# Design review: a nanobody against the sporulation protein YabP

The target is YabP from Clostridia, possibly a single domain of it: MEEKTQTVTIEQQKKITMTSVESVDSFSTQQITLTVEGGRAVITGDALKIVNFSKTNGNFAAEGKISGLKYLGKRDKLAKRLFR

The starting binder is a 126-residue nanobody: QVQLVESGGGLVQAGGSLRLSCAASGNGIQYMEMGWYRQTPGSQRELVATIDVGEYAGAGNTNYVDSVKGRFTISGDNAKNTVYLQMSSLKPEDTAVYYCNLDALNFPRGRLTEYWGQGTQVTVSS

Structure prediction before any mutation:
Amino acid sequence: MEEKTQTVTIEQQKKITMTSVESVDSFSTQQITLTVEGGRAVITGDALKIVNFSKTNGNFAAEGKISGLKYLGKRDKLAKRLFR
Amino acid sequence: QVQLVESGGGLVQAGGSLRLSCAASGNGIQYMEMGWYRQTPGSQRELVATIDVGEYAGAGNTNYVDSVKGRFTISGDNAKNTVYLQMSSLKPEDTAVYYCNLDALNFPRGRLTEYWGQGTQVTVSS
Repeated sequence: MEEKTQTVTIEQQKKITMTSVESVDSFSTQQITLTVEGGRAVITGDALKIVNFSKTNGNFAAEGKISGLKYLGKRDKLAKRLFR
Repeated sequence: QVQLVESGGGLVQAGGSLRLSCAASGNGIQYMEMGWYRQTPGSQRELVATIDVGEYAGAGNTNYVDSVKGRFTISGDNAKNTVYLQMSSLKPEDTAVYYCNLDALNFPRGRLTEYWGQGTQVTVSS
């Protein structure tokens, strides 16, 4: 099976749409944190509002003033779990 | 407080039809996705069908488990915050408790929250 391709579209820094989103972990008017394959995606901005999310098809959309998108979290969580 | 009320279950002969309804109510939430799951005793709940119920362009996208494709249709009435499952060509293996499910956001901040109805029994006899 081919790996699903994630597509991200940002229109005029006011709307972001994303595919292959697994969950919405948290949100506020300034930040949205999502689970995606391999880690997390963090959207930053102002007056953010989630307008669509489906856990079954992975489609996500938000509106507001978009100031950034970053991907976090390679698969390095084992180091934290091994801390003694 | 969010409430989901299912109705429409019952006993039907194989090959028959039923229509399930689920009405959602609650303050301060934004509805994202609704759907139906089913469960038999001793098994985990399984997805049956979902529909996007948000207020965006493109709402209304659906998803079905393979075993019900072509036989079940999910639809929504956003004015009433209600979703329906039209079940046709019912088989004895469709016998289960059907649960309504809602994913919603508590605005303006928080996290996605999942809600469940109490379930409605569907029994398909041979």

The site covers the target's strand segments S23–F27 and K49–S54, strand residues K15 and A61, and loop residues K55 and T56. Numbering is sequential along each chain, with no antibody scheme applied.

All structures here are computer models, and every effect on binding is predicted from them rather than measured. Each mutant is compared with its parent, the best design so far. Mutations always refer to the binder. The starting design has no reliable placement on the target.

## 1. M32L/D52N/R109E

This mutant branches a side chain in CDR1, neutralizes an acid in CDR2 and reverses a charge in CDR3, none of which has defined contacts yet. Compared with the parent, it shows a predicted loss of affinity. It also lacks a reliable placement, so no single mutation can be blamed. The parent stays.

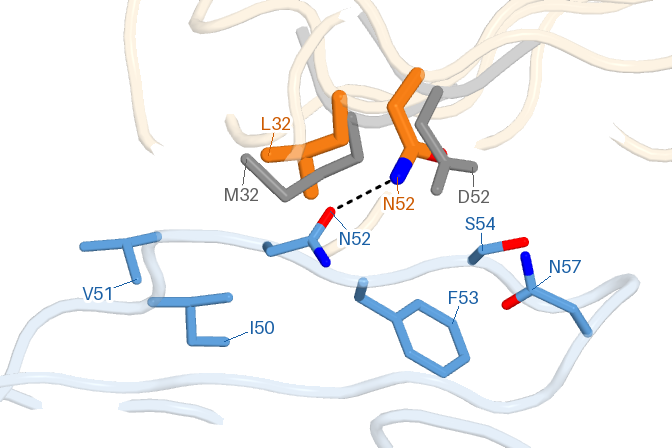
Binder mutations D52N and M32L beside target I50–S54 and N57, with old side chains in gray, new ones in orange and target residues in blue. Each close-up shows one of several predicted models, with close polar atoms joined by dashes; the discussion ignores those that don't recur across predictions.

## 2. E55I

CDR2 residue E55, with no known partner, becomes hydrophobic. Were the binder to take on E55I, the predicted result would be weaker binding. The models still settle on no dependable pose and offer no explanation, and the mutation is dropped.

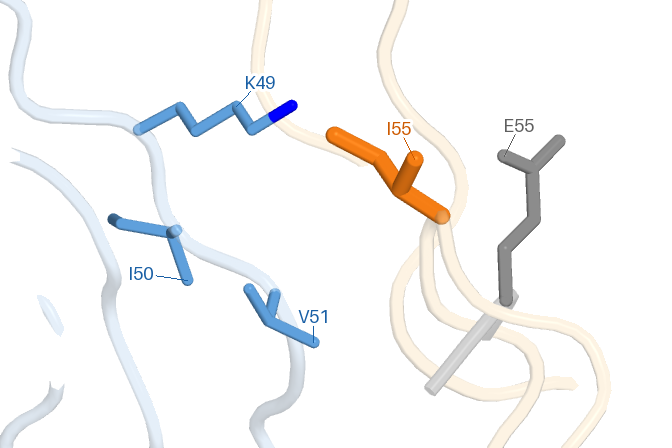
E55I near target K49, I50 and V51.

## 3. Q30N

Q30 in CDR1, also without defined contacts, keeps its amide but loses a methylene. The resulting complex is predicted to be tighter than the parent's. A credible pose now emerges, although N30 itself makes no consistent contact with the target, so any benefit is probably indirect. Q30N is carried forward.

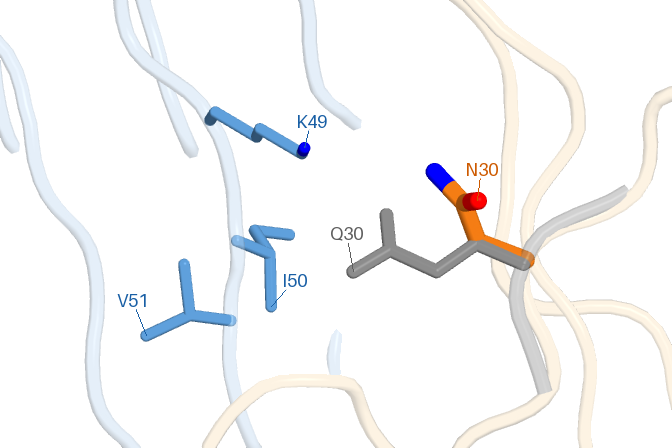
Q30N near target K49, I50 and V51.

## 4. E55I

The same CDR2 mutation now meets a parent in which E55 forms a salt bridge with target K49. The mutant is expected to bind less avidly. I55 finds no stable partner, and binder Y56 loses its packing against target K15. In this background, isoleucine apparently gives up a charge pair for nothing in return. The parent stays.

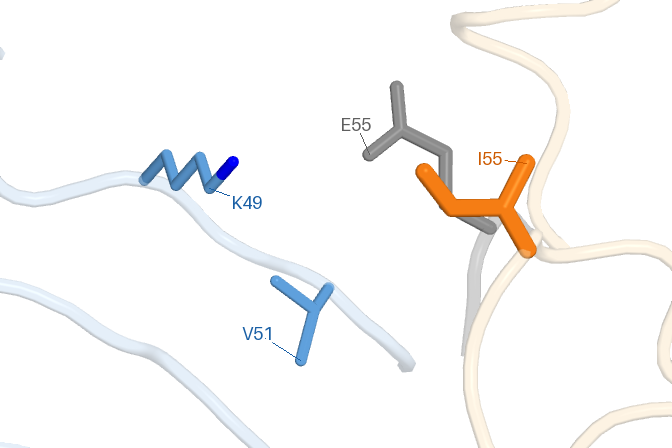
E55I with target K49 and V51.

## 5. M32L

CDR1 residue M32 lies against target N52, and here changes alone. Predicted binding is severely impaired, and the pose becomes unreliable. Leucine is similarly hydrophobic but shorter and branched, which suggests that this spot needs methionine's reach and flexibility. M32 is retained.

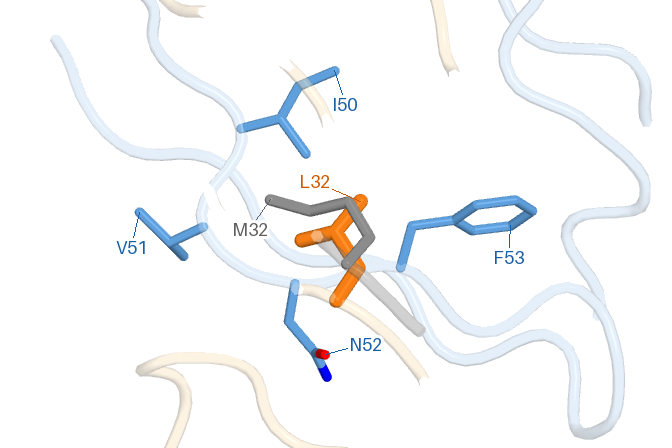
M32L beside target I50, V51, N52 and F53.

## 6. L112D

L112 in CDR3 packs against the ring of target F53. Following L112D, the target is predicted to be bound far worse than by the parent. No dependable pose remains. A short, charged side chain probably cannot cover the ring, and it is costly to strip of water. L112 stays.

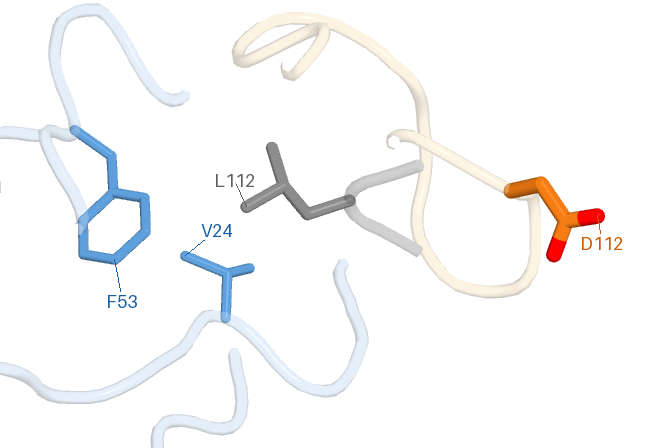
L112D, overlaid on the parent's pose, with target V24 and F53.

## 7. N30H/R111K

N30 in CDR1 has no regular partner, while R111 in CDR3 only brushes target D25, S26 and F27. Compared with the parent, the double mutant shows a computed loss of affinity. H30 grazes target K49, and K111 keeps the same faint contacts as arginine. These small differences do not explain the loss, and neither mutation is kept.

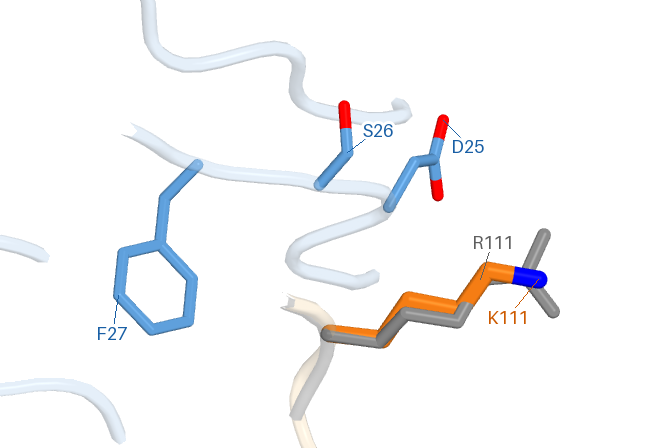
R111K beside target D25, S26 and F27.

## 8. Y56P/N106S

Y56 in CDR2 packs against target K15 and V51 and shares a backbone hydrogen bond with V51. N106 in CDR3 skims target F27. Were the binder to adopt both mutations, the modelled result would be a loss of binding.

P56 no longer holds any steady contact, while S106 still skims F27. Proline lacks both the aromatic ring and a backbone NH, making it the likelier cause, though the pair is not separated. Both are dropped.

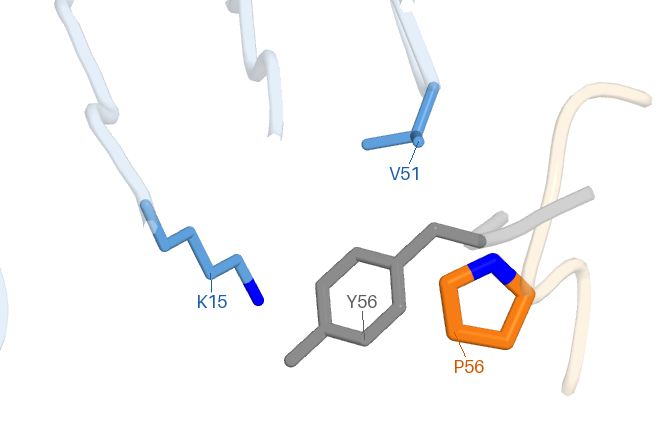
Y56P with target K15 and V51.

## 9. R109S

R109 in CDR3 rests against target S28. The complex with the R109S mutant is predicted to be far weaker than the parent's, and its pose is no longer trustworthy. Serine may be too short to replace that packing, or arginine may support the loop's shape. R109 is retained.

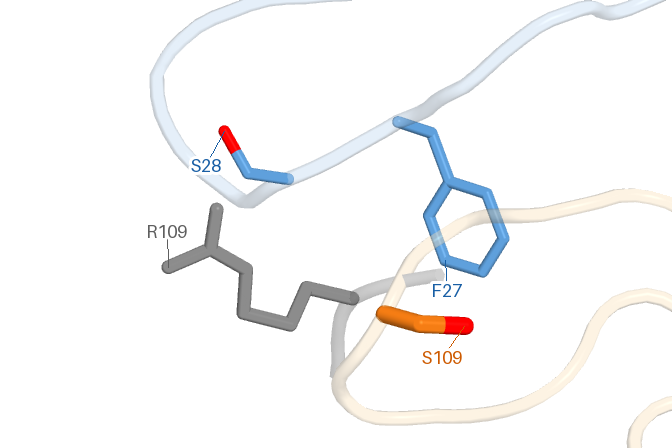
R109S, overlaid on the parent's pose, with target F27 and S28.

## 10. D52N/N106D

Binder D52 in CDR2 lightly touches target N52, S54 and N57, and binder N106 skims target F27. The mutant, which moves a negative charge from CDR2 to CDR3, is predicted to bind more avidly.

Binder N52 now hydrogen-bonds to target N52, plausibly because an amide can donate as well as accept. D106 remains marginal. The gain comes even though binder Y56 leaves target K15 and binder R109 leaves target S28. Credit cannot be divided between the mutations, and both are carried forward.

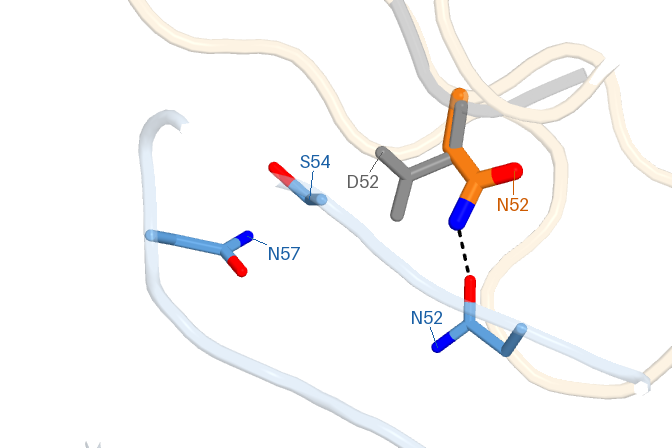
Binder mutation D52N with target N52, S54 and N57.

## 11. D106S

The newly introduced D106 makes only glancing contact with target F27. In the prediction, binding of the D106S mutant is impaired. Serine touches just as lightly, but its surroundings rearrange: binder F107 loses its packing on target F27, R109 returns to target S28, and E55 gains a backbone hydrogen bond with target V51. Aspartate may help by positioning the neighboring F107. It stays.

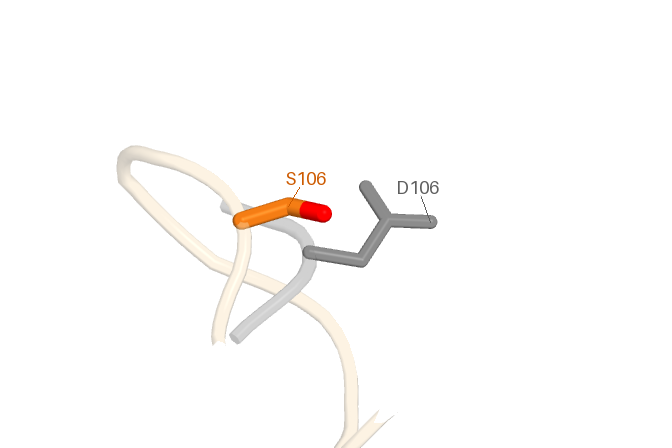
D106S, with no target residue near enough to be drawn.

## 12. G110L

G110 in CDR3 forms a backbone hydrogen bond with target F27. Following G110L, the target is expected to be bound worse than by the parent. Yet the bond survives, L110 adds packing on F27, and binder L112 reaches target V24. Contacts therefore do not account for the loss; the loop may prefer a backbone geometry that suits glycine. G110 is retained.

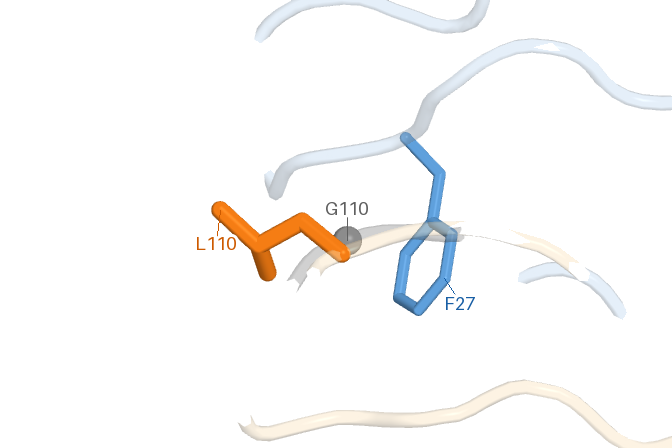
G110L against target F27.

## 13. Y56W/L112F

In this parent, Y56 hydrogen-bonds to target K49 and packs against K49 and V51, while L112 lies against target F53. Compared with the parent, the mutant shows a large predicted loss of affinity and no reliable pose. Both replacements are bulkier, and tryptophan lacks tyrosine's hydroxyl. Crowding at either position is plausible, and neither mutation is kept.

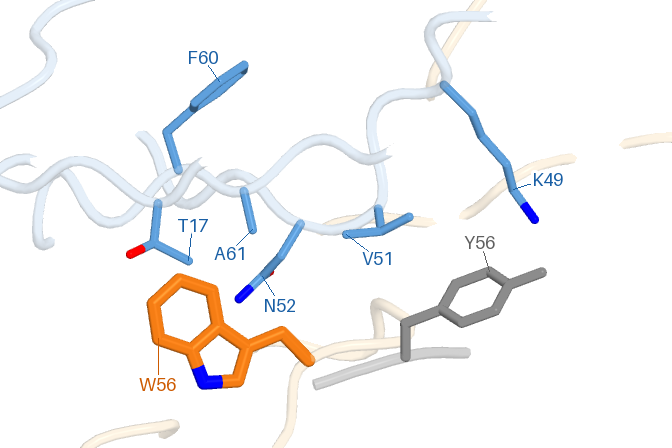
Y56W among target T17, K49, V51, N52, F60 and A61.

## 14. D103G

D103 in CDR3 packs against target K55 and forms a salt bridge with it. Were the binder to take on D103G, the predicted result would be a large loss of binding. G103 has no lasting contact, and new packing of binder E114 against K55 does not compensate. The lost charge pair is the likely cause, perhaps compounded by a looser loop. D103 stays.

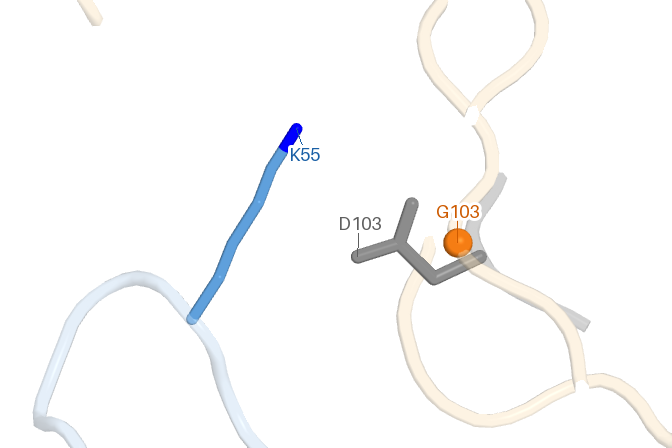
D103G with target K55.

## 15. F107L

F107 in CDR3 packs against target F27. The complex with the F107L mutant is computed to be tighter than the parent's. Leucine keeps the F27 contact, and binder L112 now also packs against target V24. The smaller side chain may let CDR3 settle more closely over this hydrophobic patch. F107L is carried forward.

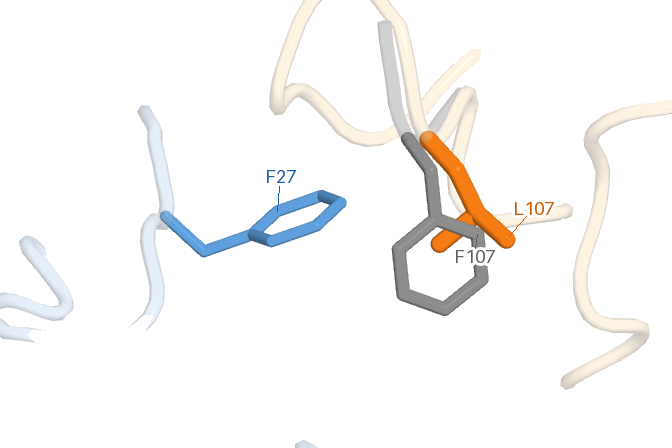
F107L against target F27.

## 16. L105F

L105 in CDR3 packs against both target F27 and I50. The L105F mutant is expected to bind far less avidly, and the models can no longer place it with confidence. A residue that spans these neighbors probably has little room for a rigid ring. L105 is retained.

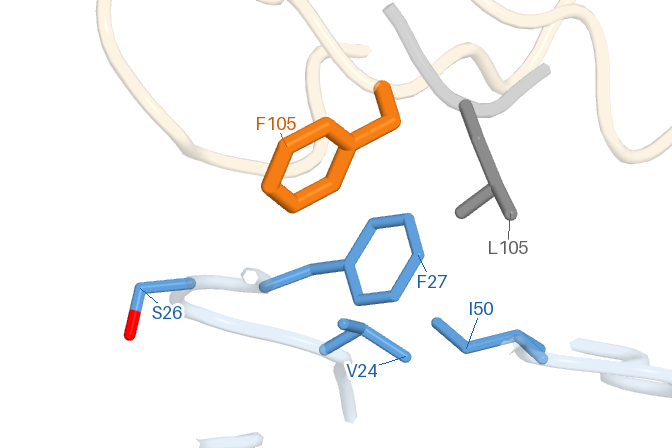
L105F among target V24, S26, F27 and I50.

## 17. G110L/E114D

Both positions are in CDR3: G110 bonds to the backbone of target F27, and E114 forms a salt bridge with target K55. Predicted binding of this mutant is severely impaired.

Both interactions persist and L110 again packs on F27, but the binder shifts on the target. G110L was already unfavorable in an earlier parent, and the shorter acid may add strain in reaching K55, though E114D is not tested alone. The parent stays.

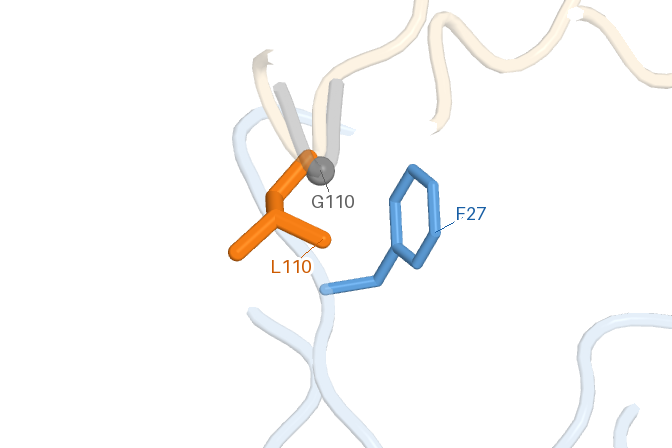
G110L beside target F27.

## 18. N30Q/E55I/A57S

N30 in CDR1 and A57 in CDR2 have no consistent target contacts. Binder E55 has a salt bridge with target K49 and a backbone hydrogen bond with target V51. Following these mutations, the target is predicted to be bound better than by the parent.

The restored Q30 reaches the backbone of target I50 with a hydrogen bond. I55 gives up the salt bridge but keeps the backbone bond and packs against V51, while S57 makes no steady contact. Q30 and I55 each fared worse in earlier backgrounds, so their value seems to depend on the surrounding interface. No single mutation can claim the gain, and all three are kept.

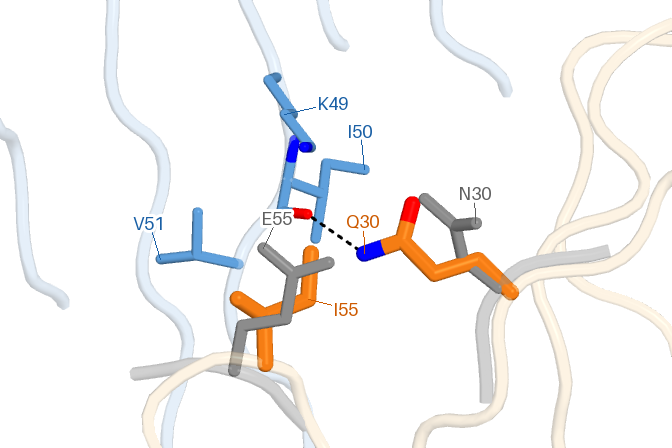
E55I and N30Q with target K49, I50 and V51.

## The resulting design

Mutant 18 is the best design overall: QVQLVESGGGLVQAGGSLRLSCAASGNGIQYMEMGWYRQTPGSQRELVATINVGIYSGAGNTNYVDSVKGRFTISGDNAKNTVYLQMSSLKPEDTAVYYCNLDALDLPRGRLTEYWGQGTQVTVSS

It differs from the start by D52N, E55I, A57S, N106D and F107L. Its predicted binding is far better, though the modelled interface is only moderately certain.

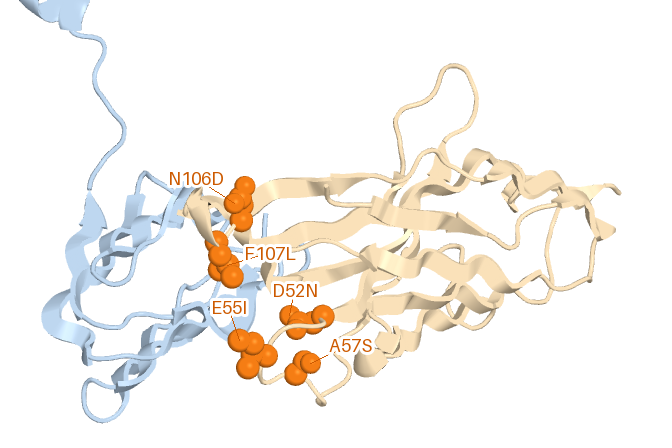
The whole final complex, with the target in pale blue, the binder in pale orange and side chains that differ from the start as orange spheres.

## What this target wants

The predictions favor leucines in CDR3 over the target's hydrophobic patch: L105 on F27 and I50, L107 on F27, and L112 on V24 and F53. Binder G110 pairs with the backbone of target F27, and is best left as glycine. Target K55 calls for acidic partners, supplied by binder D103 and E114. Binder D106 and R109 are each favored over serine, although neither is a main contact in the final model.

Along the target's I50–T56 stretch, the models favor a flexible M32 against N52 and F53, and amides at binder positions 30 and 52 bonding to the I50 backbone and target N52. Binder I55 pairs with and packs against target V51, a benefit seen only alongside the other final mutations, and Y56 covers target V51 and A61. Binder E33 hydrogen-bonds to target S54, T56 and the K55 backbone, and binder T50 to target T56; neither was varied.

The predictions argue against leucine at binder position 32 or 110, an aromatic ring at 105, an acid at 112 and removal of the acid at 103. Proline at 56 and larger rings at 56 and 112 are also suspect, though tested only in combinations. Added contacts alone do not guarantee better predicted binding, and a mutation rejected in one parent can deserve another test once the interface has changed.